# Mutations in a minibinder against acetylglutamate kinase

The target is acetylglutamate kinase from Alphaproteobacteria.

Target sequence: MQTYSFSLPREPDLDDLADLAEQAFARLPEPFRIACGRVVFRVAEAADPATLRALGLSHPLQLAGLYRGASVRLEIANSGHLPPPEVWLYRAAIVQEWRSRGNVSLADMVSHVLVHEIGHHMGLSDADMARLEAEDEAAD

Starting binder sequence: MSPHEETVEKFRKALKVVYAILSDEEIDEEEAQEIEEDFLSYLYELAEAGIGLEEEQNKAYIN

Predicted structure:
Amino acid sequence: MQTYSFSLPREPDLDDLADLAEQAFARLPEPFRIACGRVVFRVAEAADPATLRALGLSHPLQLAGLYRGASVRLEIANSGHLPPPEVWLYRAAIVQEWRSRGNVSLADMVSHVLVHEIGHHMGLSDADMARLEAEDEAAD
Amino acid sequence: MSPHEETVEKFRKALKVVYAILSDEEIDEEEAQEIEEDFLSYLYELAEAGIGLEEEQNKAYIN
Repeated sequence: MQTYSFSLPREPDLDDLADLAEQAFARLPEPFRIACGRVVFRVAEAADPATLRALGLSHPLQLAGLYRGASVRLEIANSGHLPPPEVWLYRAAIVQEWRSRGNVSLADMVSHVLVHEIGHHMGLSDADMARLEAEDEAAD
Repeated sequence: MSPHEETVEKFRKALKVVYAILSDEEIDEEEAQEIEEDFLSYLYELAEAGIGLEEEQNKAYIN
């Protein structure tokens, strides 16, 4: 039985995204959860224009997630005196990508974006994450 | 192996564990915990030595 067949097609809202992100985070291994203990997780409809311009983007649907702040290694070196890093999840872009793919659950889509941003918290670059994500797909 | 390459390799192992958990796949919990603890212990070592520290920056997941 498909779990979504009893729900009318209500657009997932910010609370839905926050709940899914919280569920994904709670399922992470304990060492990862401890490493992210200072990270502030936020959801929003879309990135603001200033954020998009800083990243060289022209449309909010281009940005599904954002990591802002120092990596965990720099935080350790500064004994937690730096401002808490932030992970942002953007509903409009996430929902569009989820619908465009059509082959993953919204929960899986949210988990994927969340883990990507956690990779940045661990100090990995965009290029590192792209390579690792490509390798994971190939291993399937 | 450079510290950067070693960081990436350790994270790659940890990511496989993370994705297995999130996909409800069977895993050896003791081995999984060792992999993640090894990764984090390594990050502590790098931070104490000042190796591989990055400046703050915005990083994105672009669709």

All structures and binding effects described here are predicted by computation, and none has been measured.

## Round 1: A47L

A47, on the binder's second helix, rests against target R73 and I76. Its mutation to leucine merits attention because it impairs predicted binding. The variant cannot be placed reliably on the target, perhaps because this site lacks room for a larger side chain. Alanine stays.

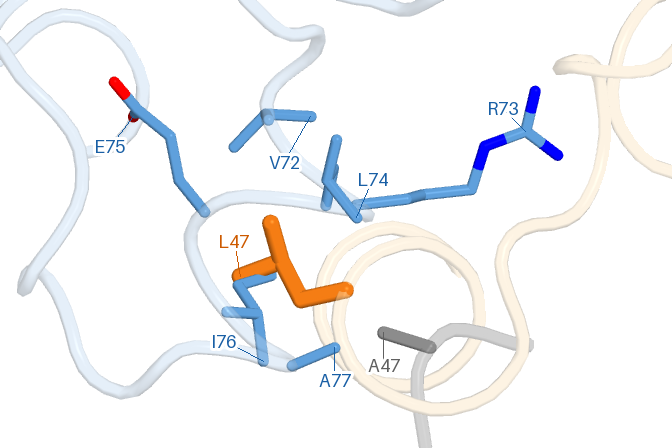
A47L overlaid on the earlier pose, with the old side chain gray, the new one orange, and target residues including R73 and I76 blue. The close-ups each come from a single predicted structure, whose polar contacts are dashed; the text goes by what most predictions agree on, which may be fewer bonds.

## Round 2: F39V

Binder F39, also on the second helix, contacts target F32 and M122. F39V seems to hurt modelled binding and is dropped. No dependable pose emerges; valine is probably too short to cover the nonpolar surface that the ring reaches.

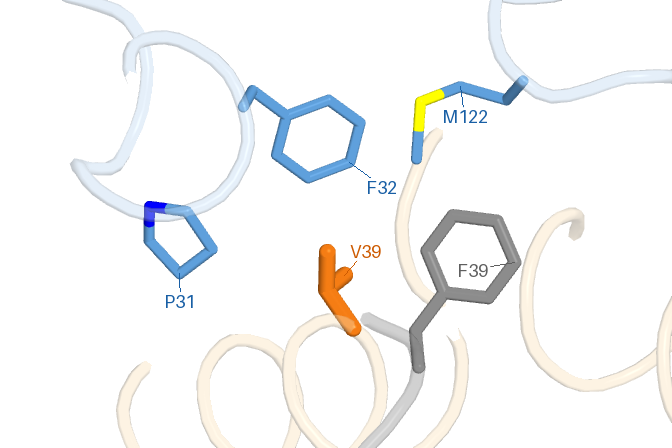
F39V beside target P31, F32 and M122.

## Round 3: D24G

D24, in the loop between the binder's helices, forms a salt bridge with target R27. With D24G included, the binder is expected to underperform the parent sequence, the best design so far, which is retained. The variant's pose is uncertain. Glycine removes the charge and loosens the backbone, and either could contribute.

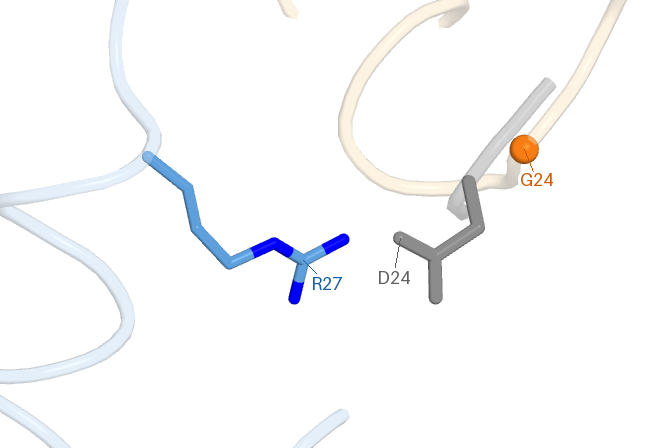
D24G beside target R27.

## Round 4: E54N

Binder loop residue E54 only grazes target L74 and G123. Under E54N, predicted binding is essentially unaffected. The asparagine contacts target A77 and hydrogen-bonds to its backbone, but this and the small rearrangements elsewhere apparently bring no net benefit. The mutation is not kept.

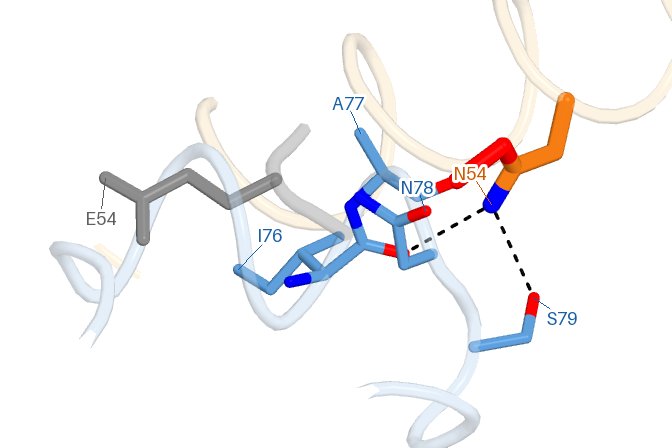
E54N near target I76, A77 and N78, with the old binder overlaid on the new pose.

## Round 5: L43Q

L43, on the binder's second helix, lies against target R73. The computed verdict on L43Q is that it destabilizes binding, so leucine remains. There is no reliable pose to inspect, but a polar amide may suit the hydrocarbon stem of arginine less well than leucine does.

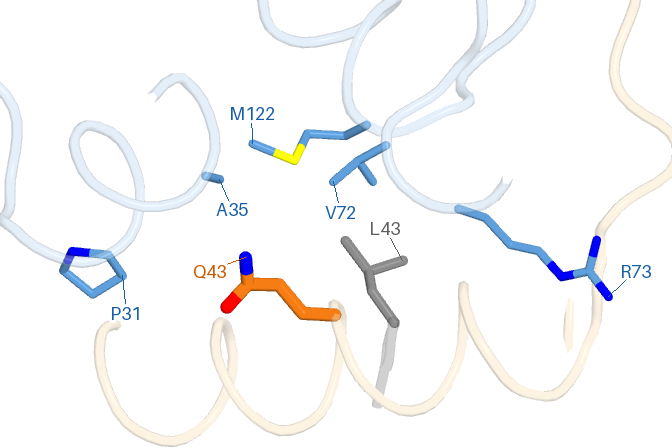
L43Q with target residues including A35, R73 and M122.

## Round 6: Y19N

Y19, on the binder's first helix, hydrogen-bonds to target H112 and touches target V115. The Y19N variant has a predicted affinity far above that of the parent sequence, and replaces it. N19 hydrogen-bonds to target D136 instead, while binder L53 gains contact with target A77 and binder Y61 bonds to target R101. A short polar side chain plausibly fits here more easily than a bulky ring.

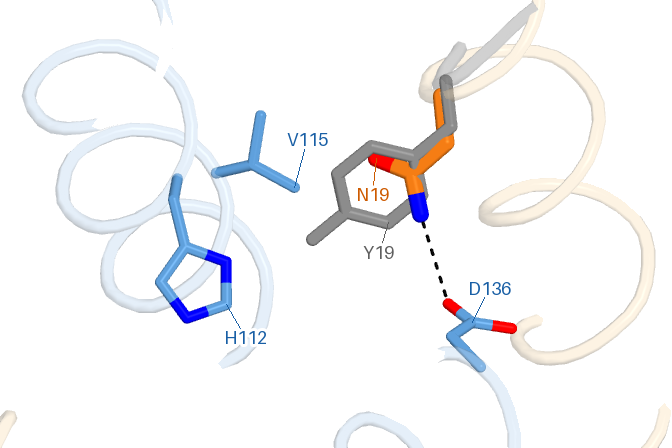
Y19N among target H112, V115 and D136.

## Round 7: L40W and A47Q

On the binder's second helix, L40 contacts target P31, F32, A35 and M122, and A47 meets target R73 and I76. The pairing of L40W with A47Q is instructive because it severely impairs predicted binding; neither is kept. W40 loses target F32, and both Q47 and binder L43 lose target R73. The added bulk may displace the helix, although the two effects cannot be separated.

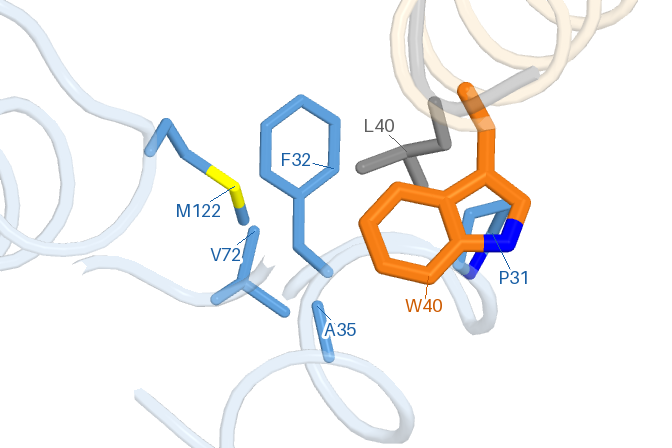
L40W with target residues including P31, F32, A35 and M122.

## Round 8: Q57I

Binder loop residue Q57 brushes target Y67, R68 and G69. Q57I appears to hurt computed binding and is set aside. Isoleucine finds no stable partner, and the pose shifts, separating binder V18 from target V115 and binder L40 from target M122 while other contacts form. The slight local contacts do not explain this movement.

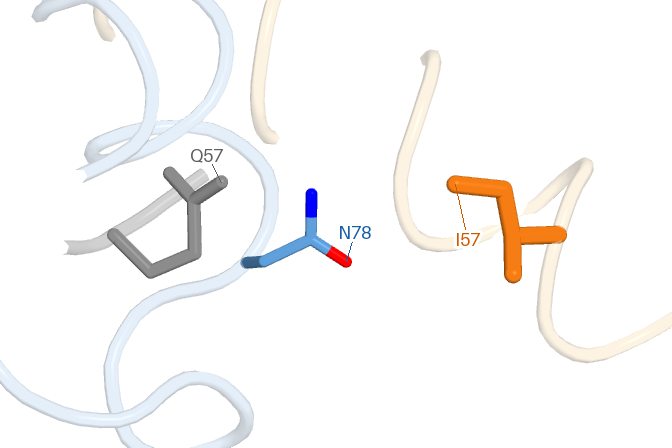
Q57I near target N78, with the old binder overlaid on the new pose.

## Round 9: L43K and A47E

Binder L43 now touches target R73 and M122, and binder A47, a helical turn away, touches target R73 and I76. As long as it carries L43K and A47E, the binder is predicted to fall far short of the parent sequence, so both are discarded. No trustworthy pose results. Charges are probably costly at these packing positions, though neither mutation is isolated.

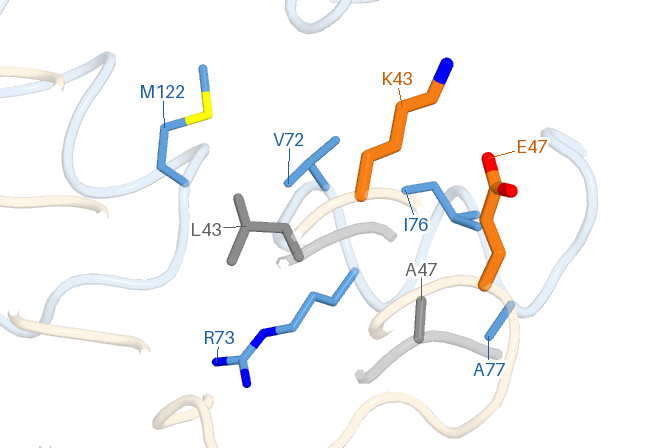
L43K and A47E overlaid on the earlier pose, near target R73, I76 and M122.

## Round 10: N19D and N63Y

Binder N19 hydrogen-bonds to target D136, while the binder's C-terminal N63 bonds to the backbone of target L61, Q62 and A93 and touches target E97. Under N19D and N63Y, modelled binding is much worse, and the pair is rejected. The pose is unresolved. Aspartate may repel target D136, but the bulky terminal tyrosine could also be responsible.

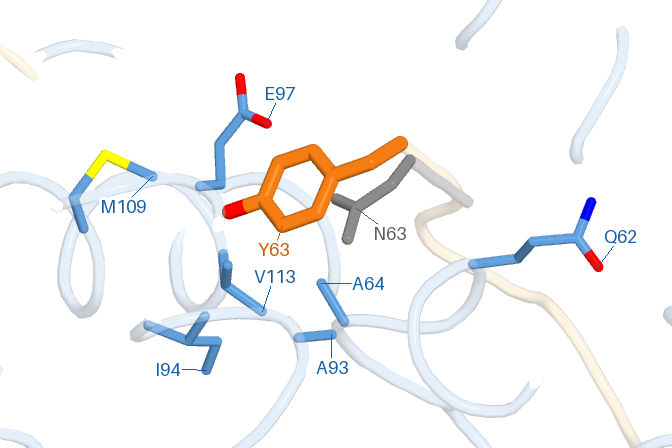
N63Y with target residues including Q62, A93 and E97.

## Round 11: Q57N

Binder Q57, in marginal contact with target Y67, R68 and G69, is here shortened to asparagine. Q57N is judged neutral for predicted binding and is not adopted. Like isoleucine, asparagine makes no lasting contact, suggesting that the loop simply prefers a polar residue. Hydrogen bonds from the backbone of binder A60, and from binder Y61 to target R101, disappear without evident cost.

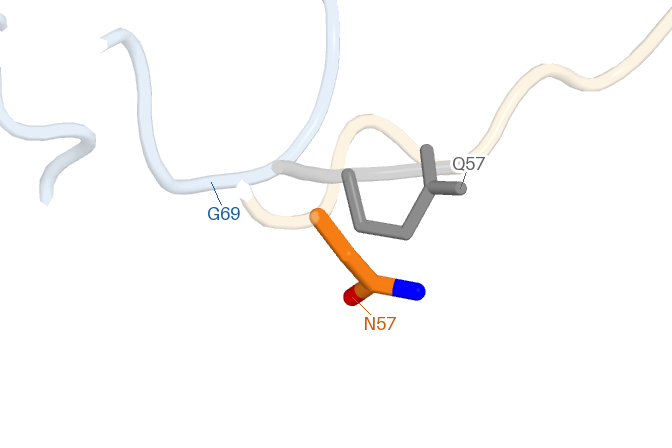
Q57N beside target G69.

## Round 12: V18K

V18, on the binder's first helix, nestles among target P29, F32 and V115. For V18K, computed affinity drops sharply relative to the parent sequence, which stands. Lysine reaches target L28, P29 and V115 but loses F32, and binder I21 releases target R27 and P29. Burying a charge in this nonpolar patch is the likely penalty.

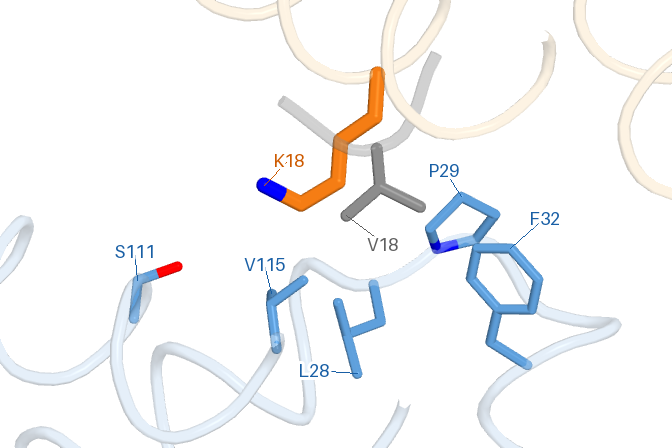
V18K with target residues including L28, P29, F32 and V115.

## Round 13: A60R

Binder loop residue A60 hydrogen-bonds through its backbone to target H116 and D126. A60R deserves a look because it weakens predicted binding; alanine is retained. Arginine holds no consistent contact, and the binder shifts, its F11 losing target L132 and its V18 losing target V115. Since the backbone bonds prove dispensable in round 11, poor accommodation of the long, charged side chain is the likelier cause.

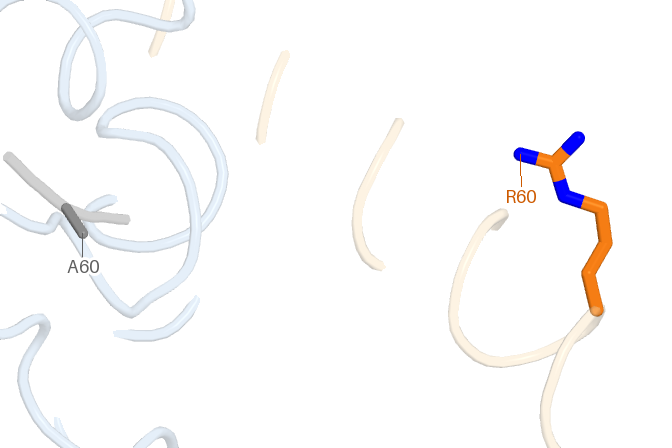
A60R, with the old binder overlaid on the new pose and no target residue close enough to draw.

## Round 14: L40F

Binder L40 sits against target P31, F32, A35 and M122. L40F seems to help modelled binding and enters the parent sequence. Phenylalanine keeps the same partners, so its flat ring may simply fill the space better. Elsewhere, binder L22 gains a backbone hydrogen bond to target R27, while binder E36 and F39 lose touch with target F32.

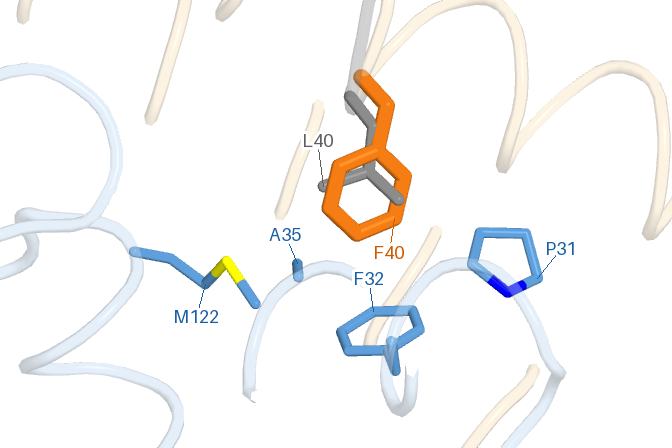
L40F against target P31, F32, A35 and M122.

## Round 15: F11L

F11, on the binder's first helix, is surrounded by target F32, G119, M122, L124, M129 and L132. With F11L present, the binder is expected to trail the parent sequence by a wide margin, so phenylalanine stays. Leucine retains only target L124, and binder H4, V8 and A14 also lose contacts. The ring appears to fill a pocket that seats the whole helix.

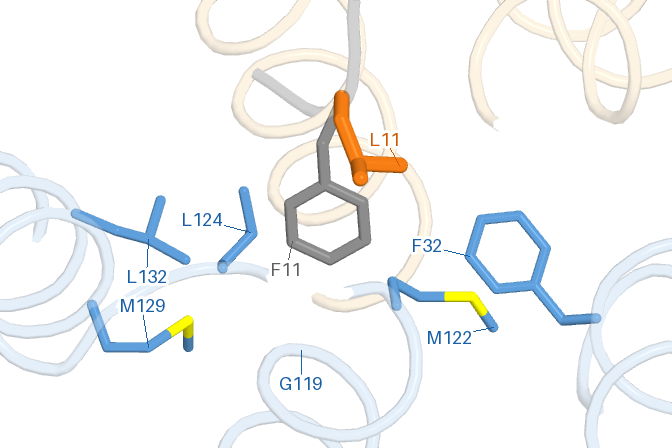
F11L among target F32, G119, M122, L124, M129 and L132.

## Round 16: N63Q

In the current parent sequence, the terminal N63 has no persistent target contact. Under N63Q, predicted binding is about the same, and the mutation is left out. Glutamine forms a backbone-to-backbone hydrogen bond with target Q62, which probably adds little at a mobile chain end.

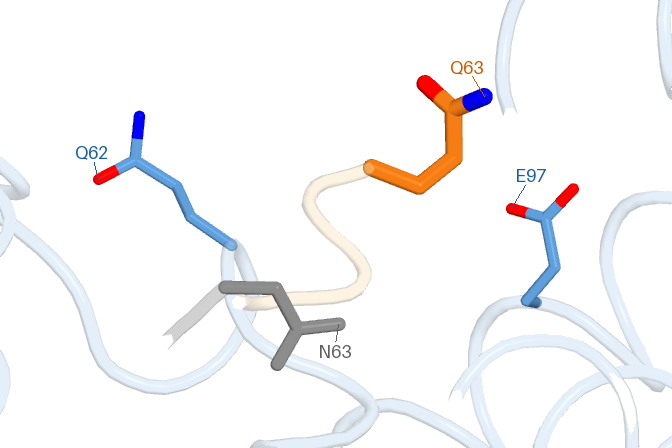
N63Q near target Q62 and E97.

## Round 17: V18M

Binder V18 now contacts target P29 and F32. The computed verdict on V18M is neutral for binding, leaving the parent sequence unchanged. Methionine keeps target F32 and exchanges target P29 for L28. Unlike lysine it is uncharged, which may explain why its length is tolerated.

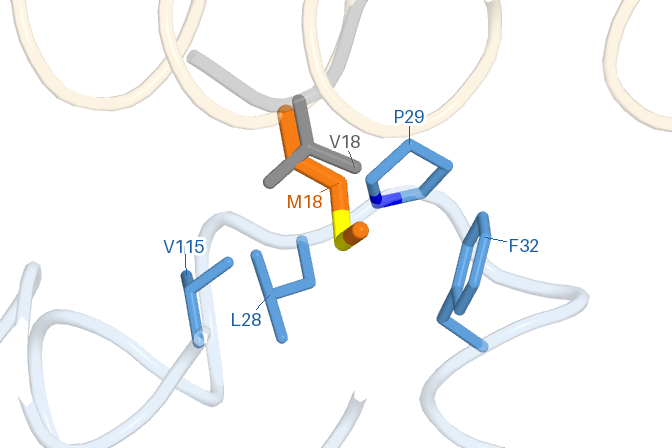
V18M beside target L28, P29, F32 and V115.

## Round 18: V18I and E36I

Binder V18 touches target P29 and F32, while E36, on the binder's second helix, lies against target P29 and P31. The variant with V18I and E36I has higher predicted affinity than the parent sequence, and both mutations are kept. I18 adds target V115, I36 adds target F32, and binder F39 regains that same ring. The isoleucines plausibly cover this hydrophobic patch more fully, but neither can be credited alone.

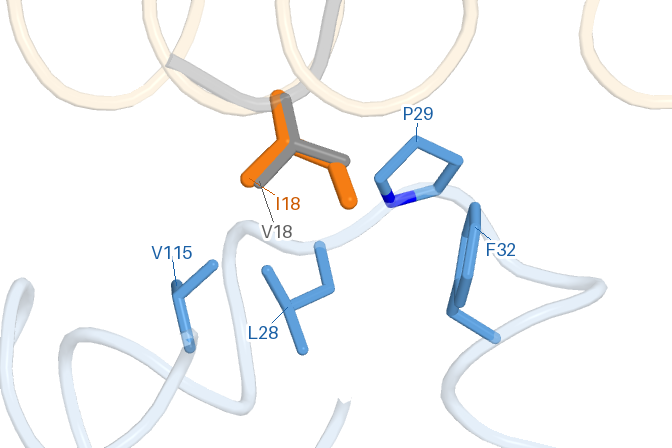
V18I beside target L28, P29, F32 and V115.

## The resulting design

The best design overall carries Y19N, L40F, V18I and E36I, and is predicted to bind far better than the starting sequence.

Final binder sequence: MSPHEETVEKFRKALKVINAILSDEEIDEEEAQEIIEDFFSYLYELAEAGIGLEEEQNKAYIN

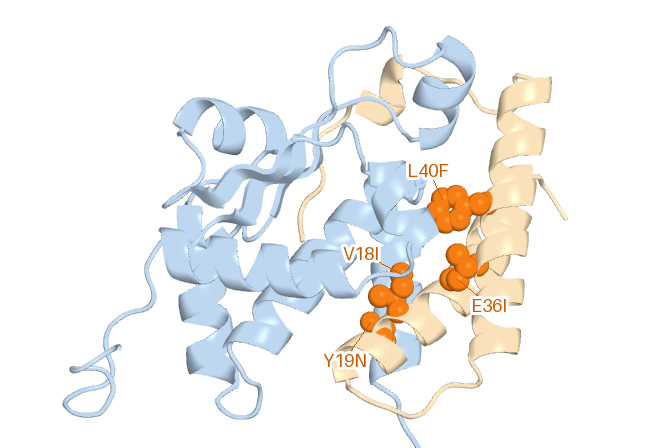
The final complex, with the target pale blue, the binder pale orange, and side chains that differ from the start as orange spheres.

## What the target asks of a binder

The predictions favor a hydrophobic face built around target P29, P31, F32 and M122. On the binder, this means phenylalanine at 11 to fill the adjoining pocket, phenylalanines at 39 and 40, and nonpolar residues at 18 and 36, where the isoleucine pair fares best. Against target R73 and I76, they favor leucine at binder position 43 and a small alanine at 47.

The favored polar residues are binder N19, which hydrogen-bonds to target D136, and binder D24, which pairs with target R27. Modest polar substitutions at binder positions 54, 57 and 63 make little predicted difference, even when they add a hydrogen bond.

The predictions argue against shrinking binder F11 or F39, and against lysine at 18, tyrosine at 19, glycine at 24, glutamine at 43, leucine at 47, isoleucine at 57 and arginine at 60. Tryptophan at 40, glutamine at 47, tyrosine at 63 and charges at 19, 43 or 47 also warrant caution, although that evidence comes only from paired mutations.